The binder, an antibody Fv, covers a surface of the Bacteroidota plasmid stabilization system protein ParE where a helical face lies beside a short strand and a loop. Lysines share this surface with aromatic and aliphatic side chains.

Target sequence: MKTKTYSLELSDEAEVDFDKSYEFYSEDSIKVADTFFKQINLGFENIKQNPKSFPIAHNDVRKYVVKKFPFVIYYRIVHAVIQVIAIFHTSRNPEIWNERT

Starting design: VH: EVQLVQSGAEVKKPGSSVKVSCKASGGTFRNSAISWVRQAPGQGLEWMGAIMPKFDAANYAQKFQGRVTITADESTSTAYMELSSLRSEDTAVYYCARDEGPDLAFHYWGQGTLVTVSS VL: NFMLTQPHSVSESPGKTVTISCTRSSGTINTLDLQWYQQRPGSAPTTVIYEGNKRFSGVPDRFSGSIDSSSNSASLTISGLKTEDEADYYCQSYDYVDGTDVFGGGTKLTVL

Co-folded model of the target and the binder:
Amino acid sequence: MKTKTYSLELSDEAEVDFDKSYEFYSEDSIKVADTFFKQINLGFENIKQNPKSFPIAHNDVRKYVVKKFPFVIYYRIVHAVIQVIAIFHTSRNPEIWNERT
Amino acid sequence: EVQLVQSGAEVKKPGSSVKVSCKASGGTFRNSAISWVRQAPGQGLEWMGAIMPKFDAANYAQKFQGRVTITADESTSTAYMELSSLRSEDTAVYYCARDEGPDLAFHYWGQGTLVTVSS
Amino acid sequence: NFMLTQPHSVSESPGKTVTISCTRSSGTINTLDLQWYQQRPGSAPTTVIYEGNKRFSGVPDRFSGSIDSSSNSASLTISGLKTEDEADYYCQSYDYVDGTDVFGGGTKLTVL
């Protein structure tokens, strides 16, 4: 049973990443955009519950695959804080977010 | 109401390929994932892969990587699963399944397509 | 990259209660992404439970789902068993590492 409490915060860049992706889906379908939003938030909760269970992408940055969407949440753990640094489409080069760390 | 209708049963020789279709009606085809799940006689359900038509993006179970190709045609609201280099152990009922709504569970299933691989 | 393990078969008499387990082999069981499907002979599967404990539309309230974090397992409980409940039952979850769906091995329920 996991009892350790982590806080989660998004970097300014990750907030922009989310806003752009949500807007992209909402132009096609509000229902799809809302599903994406739910899956991102479930992703944050899954990461908070088990932050060290997802694979390392590079250095101290870990990746979480968003269910049924071609997106990955990139994050790192600093003490008891989970820092979300990017929310990228899987086709994007991960070196882009390396400059954010 | 979402409905999924699959192509008919097929008998194939080892070494050949099969392409099963799954025509969707109801809902918005572009906006949901279509998965392919197979079931060998007397066996359990085995997920093969899925496609999101909006992105033309497919993901496959490692076991089928290199042998399975999943595609979608938005103009006909039809998804396809092609399995190559068939073997006798590929004899199974092949289902397509689709989610609708935020839970992304497999709420809608096709009727299944029996593929028999025999010499 | 994990397995979901179910008992091969279970049986119970009409009117009784049965519980089918689903144990995750590695990593923590996801309490918000665990489904149960029913498959009657010759038919496609149908959703019974989604998101751990929510019943799909039309599913009787004698079907319930639960998660036990201490045993890393989920359970499908069917009370007031009816002969029509005789079917195969599969649990399923998503692998957030690989981006794949994982089914349990399935449990044949016999109502004697």
């Amino acid at each position: 049973m996991k009892t350790k409490t982590y806080s989660l915060e998004l970097s300014d860049e990750a907030e922009v990443d989310f806003d752009k992706s949500y807007e992209f889906y909402s132009e096609d379908s509000i229902k799809v955009a809302d599903t994406f939003f739910k899956q991102i938030n479930l992703g944050f909760e899954n990461i908070k519950q088990n932050p060290k269970s997802f694979p390392i992408a590079h250095n101290d940055v870990r990746k979480y695959v968003v269910k049924k969407f071609p997106f990955v949440i990139y994050y790192r753990i600093v003490h008891a804080v989970i820092q979300v640094i990017a929310i990228f489409h899987t086709s994007r080069n991960p070196e882009i977010w390396n400059e954010r760390t | 109401e979402v409905q999924l209708v699959q192509s008919g049963a097929e008998v194939k020789k080892p070494g050949s390929s099969v392409k099963v279709s799954c025509k969707a009606s109801g809902g918005t085809f572009r906006n949901s994932a279509i998965s392919w799940v197979r079931q060998a006689p007397g066996q359990g359900l085995e997920w093969m892969g899925a496609i999101m038509p909006k992105f033309d993006a497919a993901n496959y179970a490692q076991k089928f990587q290199g042998r399975v190709t999943i595609t979608a045609d938005e103009s006909t609201s039809t998804a396809y699963m092609e399995l190559s280099s068939l073997r006798s152990e590929d004899t199974a009922v092949y289902y397509c399944a689709r989610d609708e709504g935020p839970d992304l569970a497999f709420h809608y299933w096709g009727q299944g397509t029996l593929v028999t691989v025999s010499s | 990259n994990f397995m979901l393990t179910q008992p091969h078969s279970v049986s119970e008499s009409p009117g009784k209660t049965v519980t089918i387990s689903c144990t995750r082999s590695s990593g923590t069981i996801n309490t918000l992404d665990l489904q149960w499907y029913q498959q009657r002979p010759g038919s496609a599967p149908t959703t019974v439970i989604y998101e751990g404990n929510k019943r799909f539309s039309g599913v009787p309230d004698r079907f319930s789902g639960s998660i036990d974090s201490s045993s890393n397992s989920a359970s499908l409980t069917i009370s007031g068993l009816k002969t029509e409940d005789e079917a195969d039952y599969y649990c399923q979850s998503y692998d957030y590492v690989d981006g794949t769906d994982v089914f349990g091995g399935g449990t044949k329920l016999t109502v004697l």

All structures and outcomes here are a model's predictions rather than experimental findings. Binder residues carry H: or L: for the heavy or light chain and are numbered sequentially along each chain; target residues have no prefix. The helical face includes Y25, D28, V32, T35, K38, Q39 and L42, the strand holds Y64 and V65, and the loop presents K67, K68, F69 and P70. Each mutant is compared with the parent sequence, the best design up to that point.

## Mutant 1

H:A58, in CDR-H2, makes no lasting contact with the target. What does the swap H:A58P do?

Predicted binding is about the same, and the parent sequence stays. Proline also makes no lasting contact, and the backbone here seems to tolerate its rigid ring.

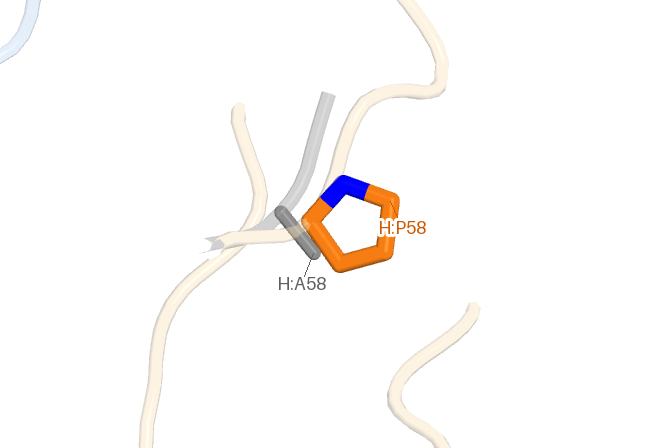
H:A58P, with the old side chain gray and the new one orange; target residues, blue in other close-ups, are too distant to draw. Here and below, any dashes link polar atoms that lie close in one sampled model; only those that persist from model to model count as bonds in the text.

## Mutant 2

L:G99, in CDR-L3, only grazes V65. How does L:G99Y fare?

This mutant is a better predicted binder and becomes the parent sequence. The tyrosine rests against V65, probably covering hydrophobic surface that glycine leaves open. Elsewhere, H:F55 gains contact with F69, while the salt bridge from H:R30 to D28 is among the contacts lost.

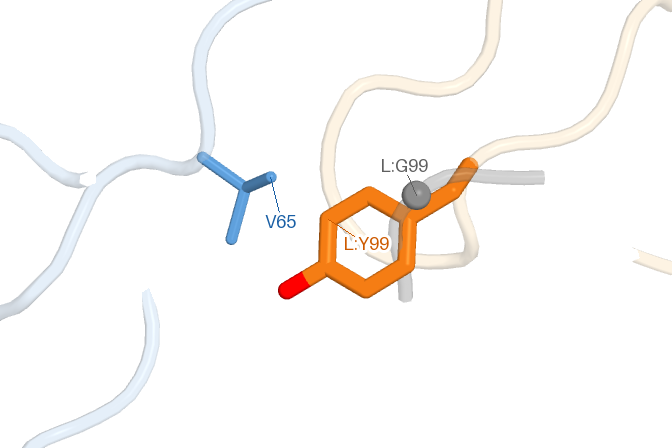
L:G99Y beside target V65.

## Mutant 3

H:D56, in CDR-H2, has no steady partner on the target. Does H:D56G change the prediction?

It makes little difference, and the swap is not kept. Glycine finds no partner either. The salt bridge from H:R30 to D28 returns without evident benefit, which suggests that this pairing matters little.

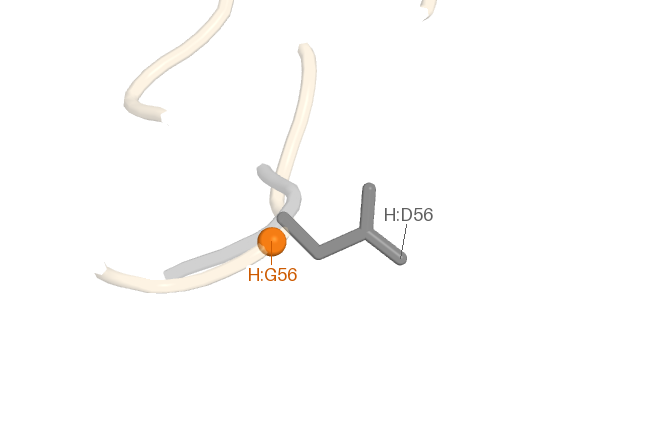
H:D56G, with no target residue near enough to draw.

## Mutant 4

The ring of L:Y94, in CDR-L3, lies against K67. What follows from L:Y94R?

The result is a far poorer predicted binder, and it is dropped. The antibody can no longer be placed reliably on the target. A likely reason is that arginine removes the aromatic packing and brings positive charge close to K67 and K68.

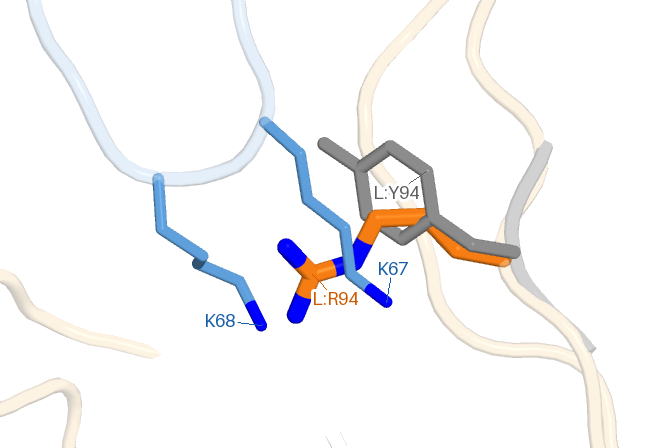
L:Y94R laid onto the parent's pose, with target K67 and K68.

## Mutant 5

H:R30, in CDR-H1, now just brushes D28. H:P102, in CDR-H3, sits against K38 and hydrogen-bonds to Q39 through its backbone. What happens with H:R30N and H:P102L together?

The pair makes a better predicted binder, and both swaps are carried forward. H:N30 has no lasting contact, while H:L102 settles against K68 and F69. The neighboring backbone gains hydrogen bonds from H:G101 to T35 and from H:D103 to K68, and L:D101 switches its salt bridge from K68 to K67. A better-seated CDR-H3 may explain the gain, but neither swap is tested alone.

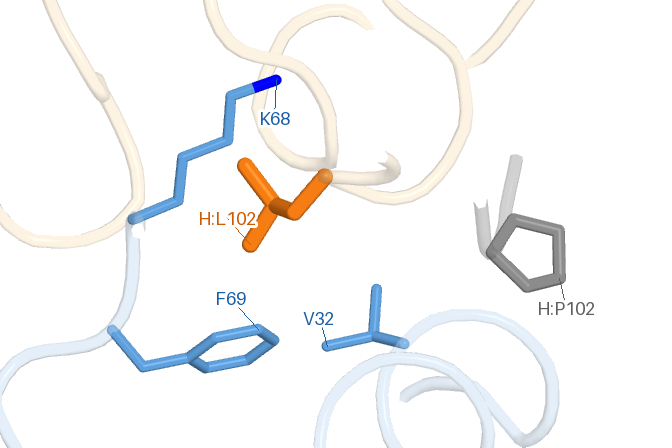
H:P102L with target V32, K68 and F69, the old binder laid onto the new pose.

## Mutant 6

L:T28, in CDR-L1, lightly touches Q49 and N50. What is the effect of L:T28S?

Mutant and parent are comparable predicted binders, so threonine stays. Serine just reaches N50, and the missing methyl group appears to matter little at this edge of the interface.

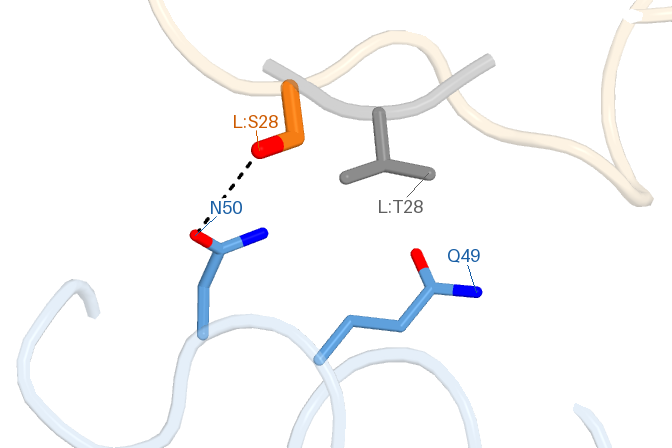
L:T28S near target Q49 and N50.

## Mutant 7

H:F55, in CDR-H2, nestles among Y25, F69 and P70, and L:Y99 covers V65. How does H:F55Y combined with L:Y99N compare?

It is a poorer predicted binder, and neither swap is kept. H:Y55 hydrogen-bonds to Y25 and still meets P70, but no longer packs against the aromatic rings. L:N99 stays on V65. Both swaps add polarity against hydrophobic surface, so either could be responsible.

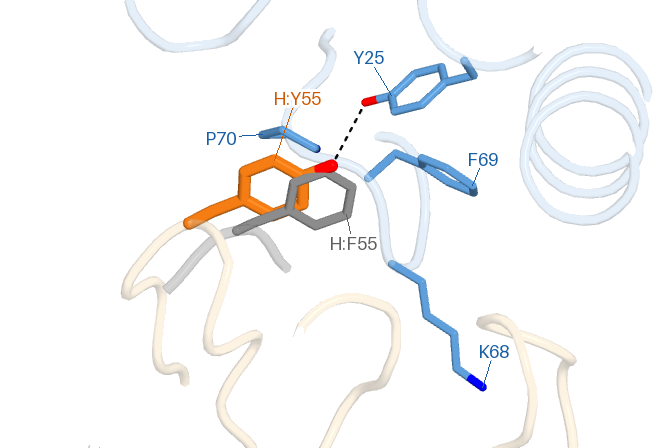
H:F55Y with target Y25, K68, F69 and P70.

## Mutant 8

H:L102 contacts K68 and F69, and L:Y94 contacts K67. What comes of pairing H:L102V with L:Y94R?

A far poorer predicted binder emerges, with no dependable bound arrangement, and the parent sequence stands. L:Y94R causes a similar loss by itself, so this mutant says little about valine at H:102.

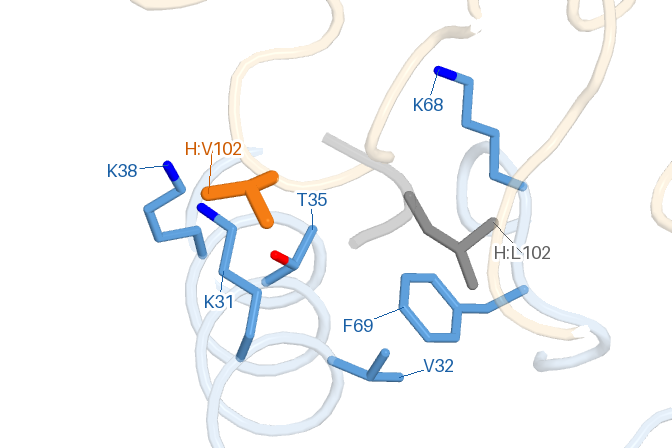
H:L102V laid onto the parent's pose, with target residues including K38, K68 and F69.

## Mutant 9

H:F55 touches Y25, F69 and P70, while H:L102 touches K68 and F69. Where do H:F55Q and H:L102E leave the design?

They leave it about level in predicted binding and are not adopted. The pose shifts: H:Q55 retains only P70, H:E102 forms a salt bridge with K38, and H:M52 picks up F69. The new contacts may offset the lost packing, though the separate effects of the swaps are unknown.

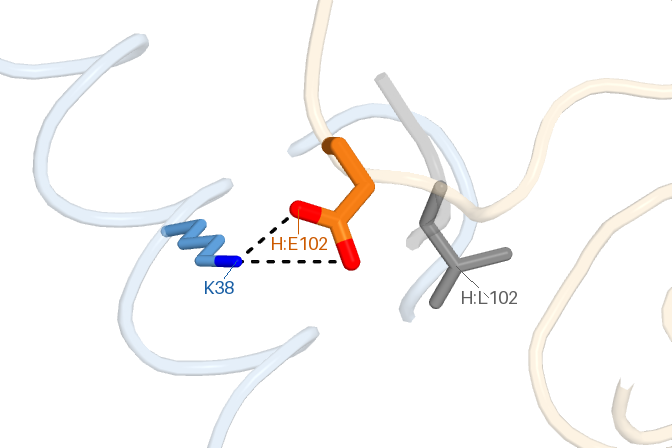
H:L102E with target K38, the old binder laid onto the new pose.

## Mutant 10

In CDR-H3, H:D99 forms a salt bridge with K68, and H:L104 lies against Q39 and K67. What do H:D99E and H:L104E bring?

They give a much poorer predicted binder and are discarded. Yet H:E99 pairs with K67 and K68, and H:E104 pairs with K67, hydrogen-bonds to Q39 and touches L42. These contacts do not explain the loss. Burying extra charge may cost more than the salt bridges repay, and H:G101 also loses its bond to T35 as H:L102 leaves K68.

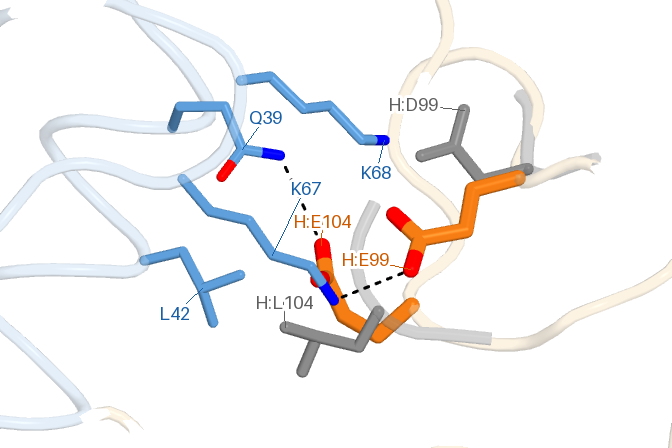
H:L104E and H:D99E with target Q39, L42, K67 and K68, the old binder laid onto the new pose.

## Mutant 11

L:Y94 still rests against K67. How does the design respond to L:Y94K?

It becomes a far poorer predicted binder, so tyrosine remains. As with arginine, no trustworthy pose is found. Both replacements are positive and lack a ring, so repulsion by the target's lysines and lost packing are each plausible causes.

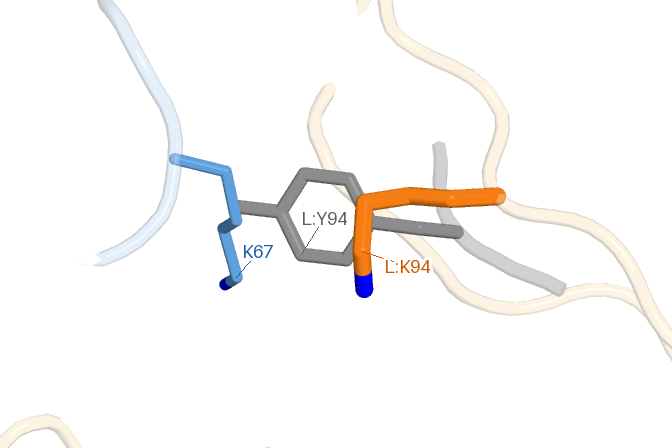
L:Y94K beside target K67.

## Mutant 12

H:L102 leans on K68 and F69, and L:D101, in CDR-L3, forms a salt bridge with K67. What is the outcome of H:L102T with L:D101Y?

The combination is a much poorer predicted binder and is set aside. Its position on the target is too uncertain to assign contacts. Replacing an acidic partner of K67 with a bulky ring is a plausible cause, although the threonine may contribute.

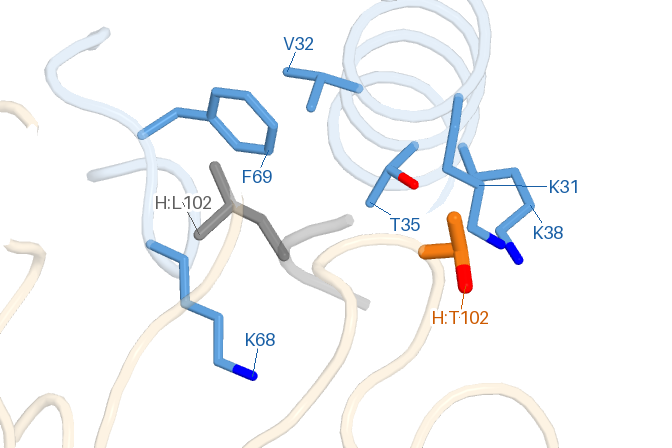
H:L102T laid onto the parent's pose, with target residues including T35, K68 and F69.

## Mutant 13

In the parent sequence, H:L102 sits against K68 and F69. What does H:L102K do by itself?

It yields a roughly equal predicted binder, and leucine is retained. The pose shifts, putting the lysine against K38 despite their like charges. H:M52 takes up F69, and the backbone of H:G101 trades T35 for Q39. This ability to resettle may be why the position accepts a charged side chain.

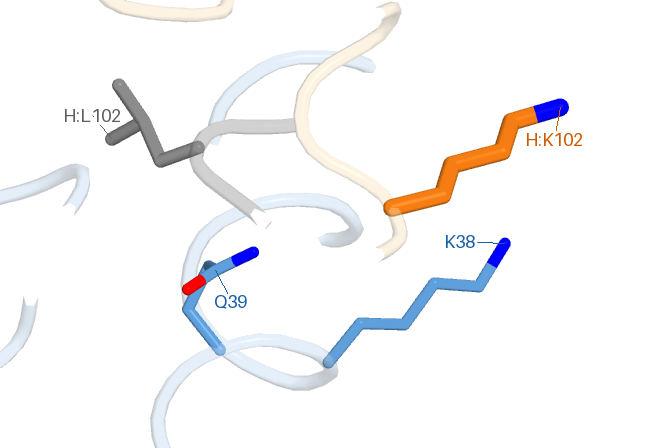
H:L102K with target K38 and Q39, the old binder laid onto the new pose.

## Mutant 14

H:F55 occupies the patch formed by Y25, F69 and P70, and H:D103, in CDR-H3, makes a backbone hydrogen bond to K68. How do H:F55K and H:D103Q fare together?

This is a far poorer predicted binder, and both swaps are dropped. H:Q103 preserves the backbone bond, but H:K55 has no stable contact, and its neighbor H:K54 leaves Y25. Vacating the hydrophobic patch is the likelier cause, though the lost charge at H:103 could also count.

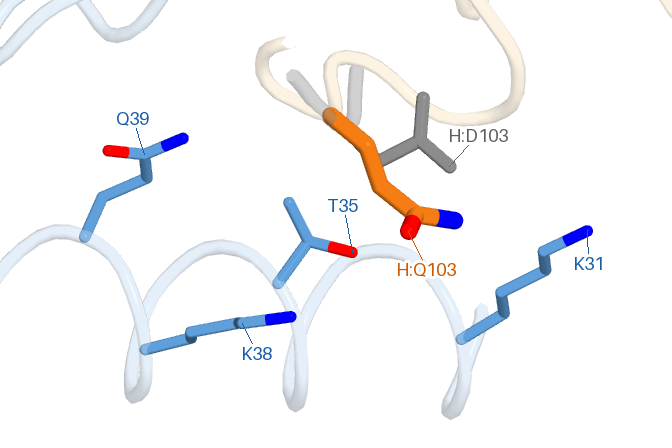
H:D103Q with target K31, T35, K38 and Q39.

## Mutant 15

H:N31, in CDR-H1, touches V32, and L:Y99 lies on V65. What results from H:N31D with L:Y99L?

The mutant is a better predicted binder and takes over as the parent sequence. H:D31 keeps V32 and adds a hydrogen bond to S29, despite sitting near the like-charged D28. L:L99 still covers V65, and L:Y96 gains contact with F54. The new hydrogen bond, a good aliphatic fit on V65, or both may account for the gain.

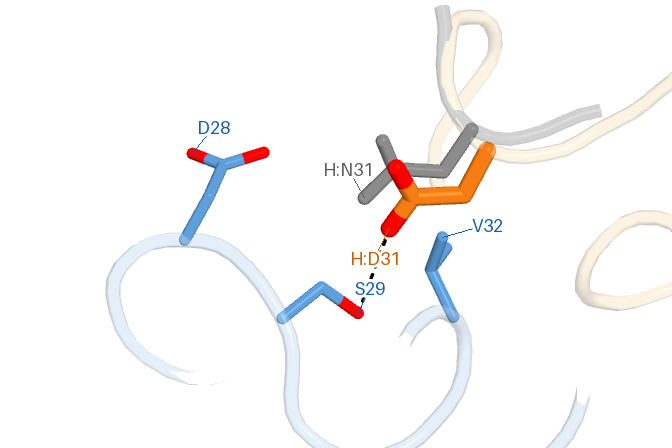
H:N31D with target D28, S29 and V32.

## Mutant 16

H:F55 remains against Y25, F69 and P70. What does the single swap H:F55D do?

It produces a far poorer predicted binder and is not kept. Aspartate reaches only P70, and H:D31 loses its bond to S29. A short, charged side chain is probably a poor substitute for a ring on this aromatic patch.

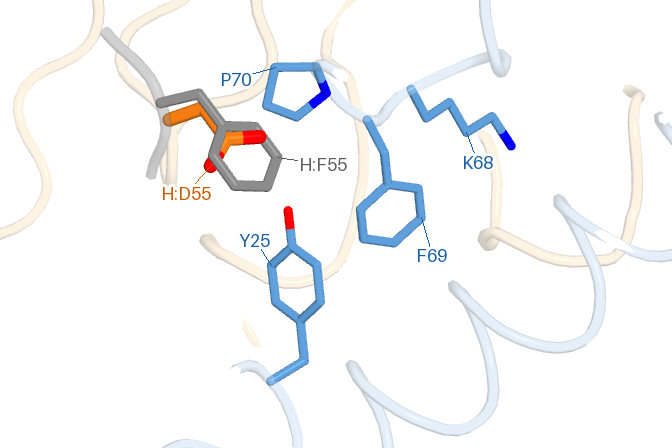
H:F55D with target Y25, K68, F69 and P70.

## What the predictions favor

The best design is mutant 15, a far better predicted binder than the starting design. It carries H:R30N, H:N31D, H:P102L and L:G99L, the last reached by way of tyrosine.

Final design: VH: EVQLVQSGAEVKKPGSSVKVSCKASGGTFNDSAISWVRQAPGQGLEWMGAIMPKFDAANYAQKFQGRVTITADESTSTAYMELSSLRSEDTAVYYCARDEGLDLAFHYWGQGTLVTVSS VL: NFMLTQPHSVSESPGKTVTISCTRSSGTINTLDLQWYQQRPGSAPTTVIYEGNKRFSGVPDRFSGSIDSSSNSASLTISGLKTEDEADYYCQSYDYVDLTDVFGGGTKLTVL

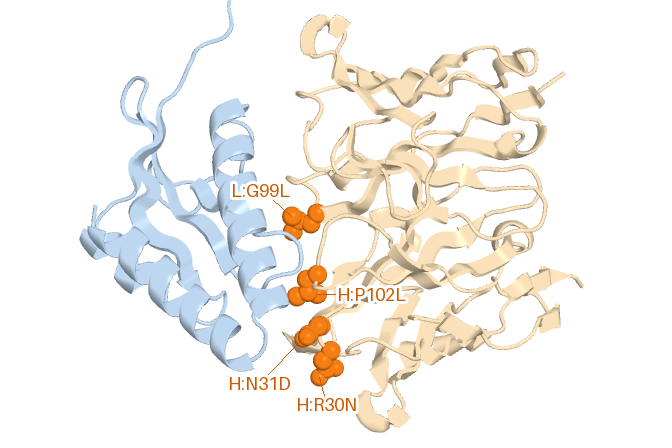
The final complex, with the target pale blue, the binder pale orange and side chains that differ from the start as orange spheres.

The modelled interface centers on K67 and K68. The predictions favor acidic partners for their charged tips, with H:D99 at K68 and L:D33 and L:D101 at K67, together with aromatic or aliphatic packing from L:Y94, L:Y96 and H:L104. Of these, only L:Y94 is tested by single swaps.

The nearby hydrophobic surfaces favor phenylalanine at H:55, against Y25, F69 and P70, and a sizeable side chain such as leucine or tyrosine at L:99, over V65. Leucine at H:102 and aspartate at H:31 each arrive in a favorable pair of swaps, though lysine serves about as well at H:102. The swaps tried at H:56, H:58 and L:28 change little.

The predictions disfavor a positive residue at L:94 and a charged one at H:55, where glutamine is tolerated in the company of H:L102E. Paired swaps also counsel caution about replacing L:D101, or putting glutamates at both H:99 and H:104: even against this lysine-rich surface, extra salt bridges do not guarantee a better predicted binder.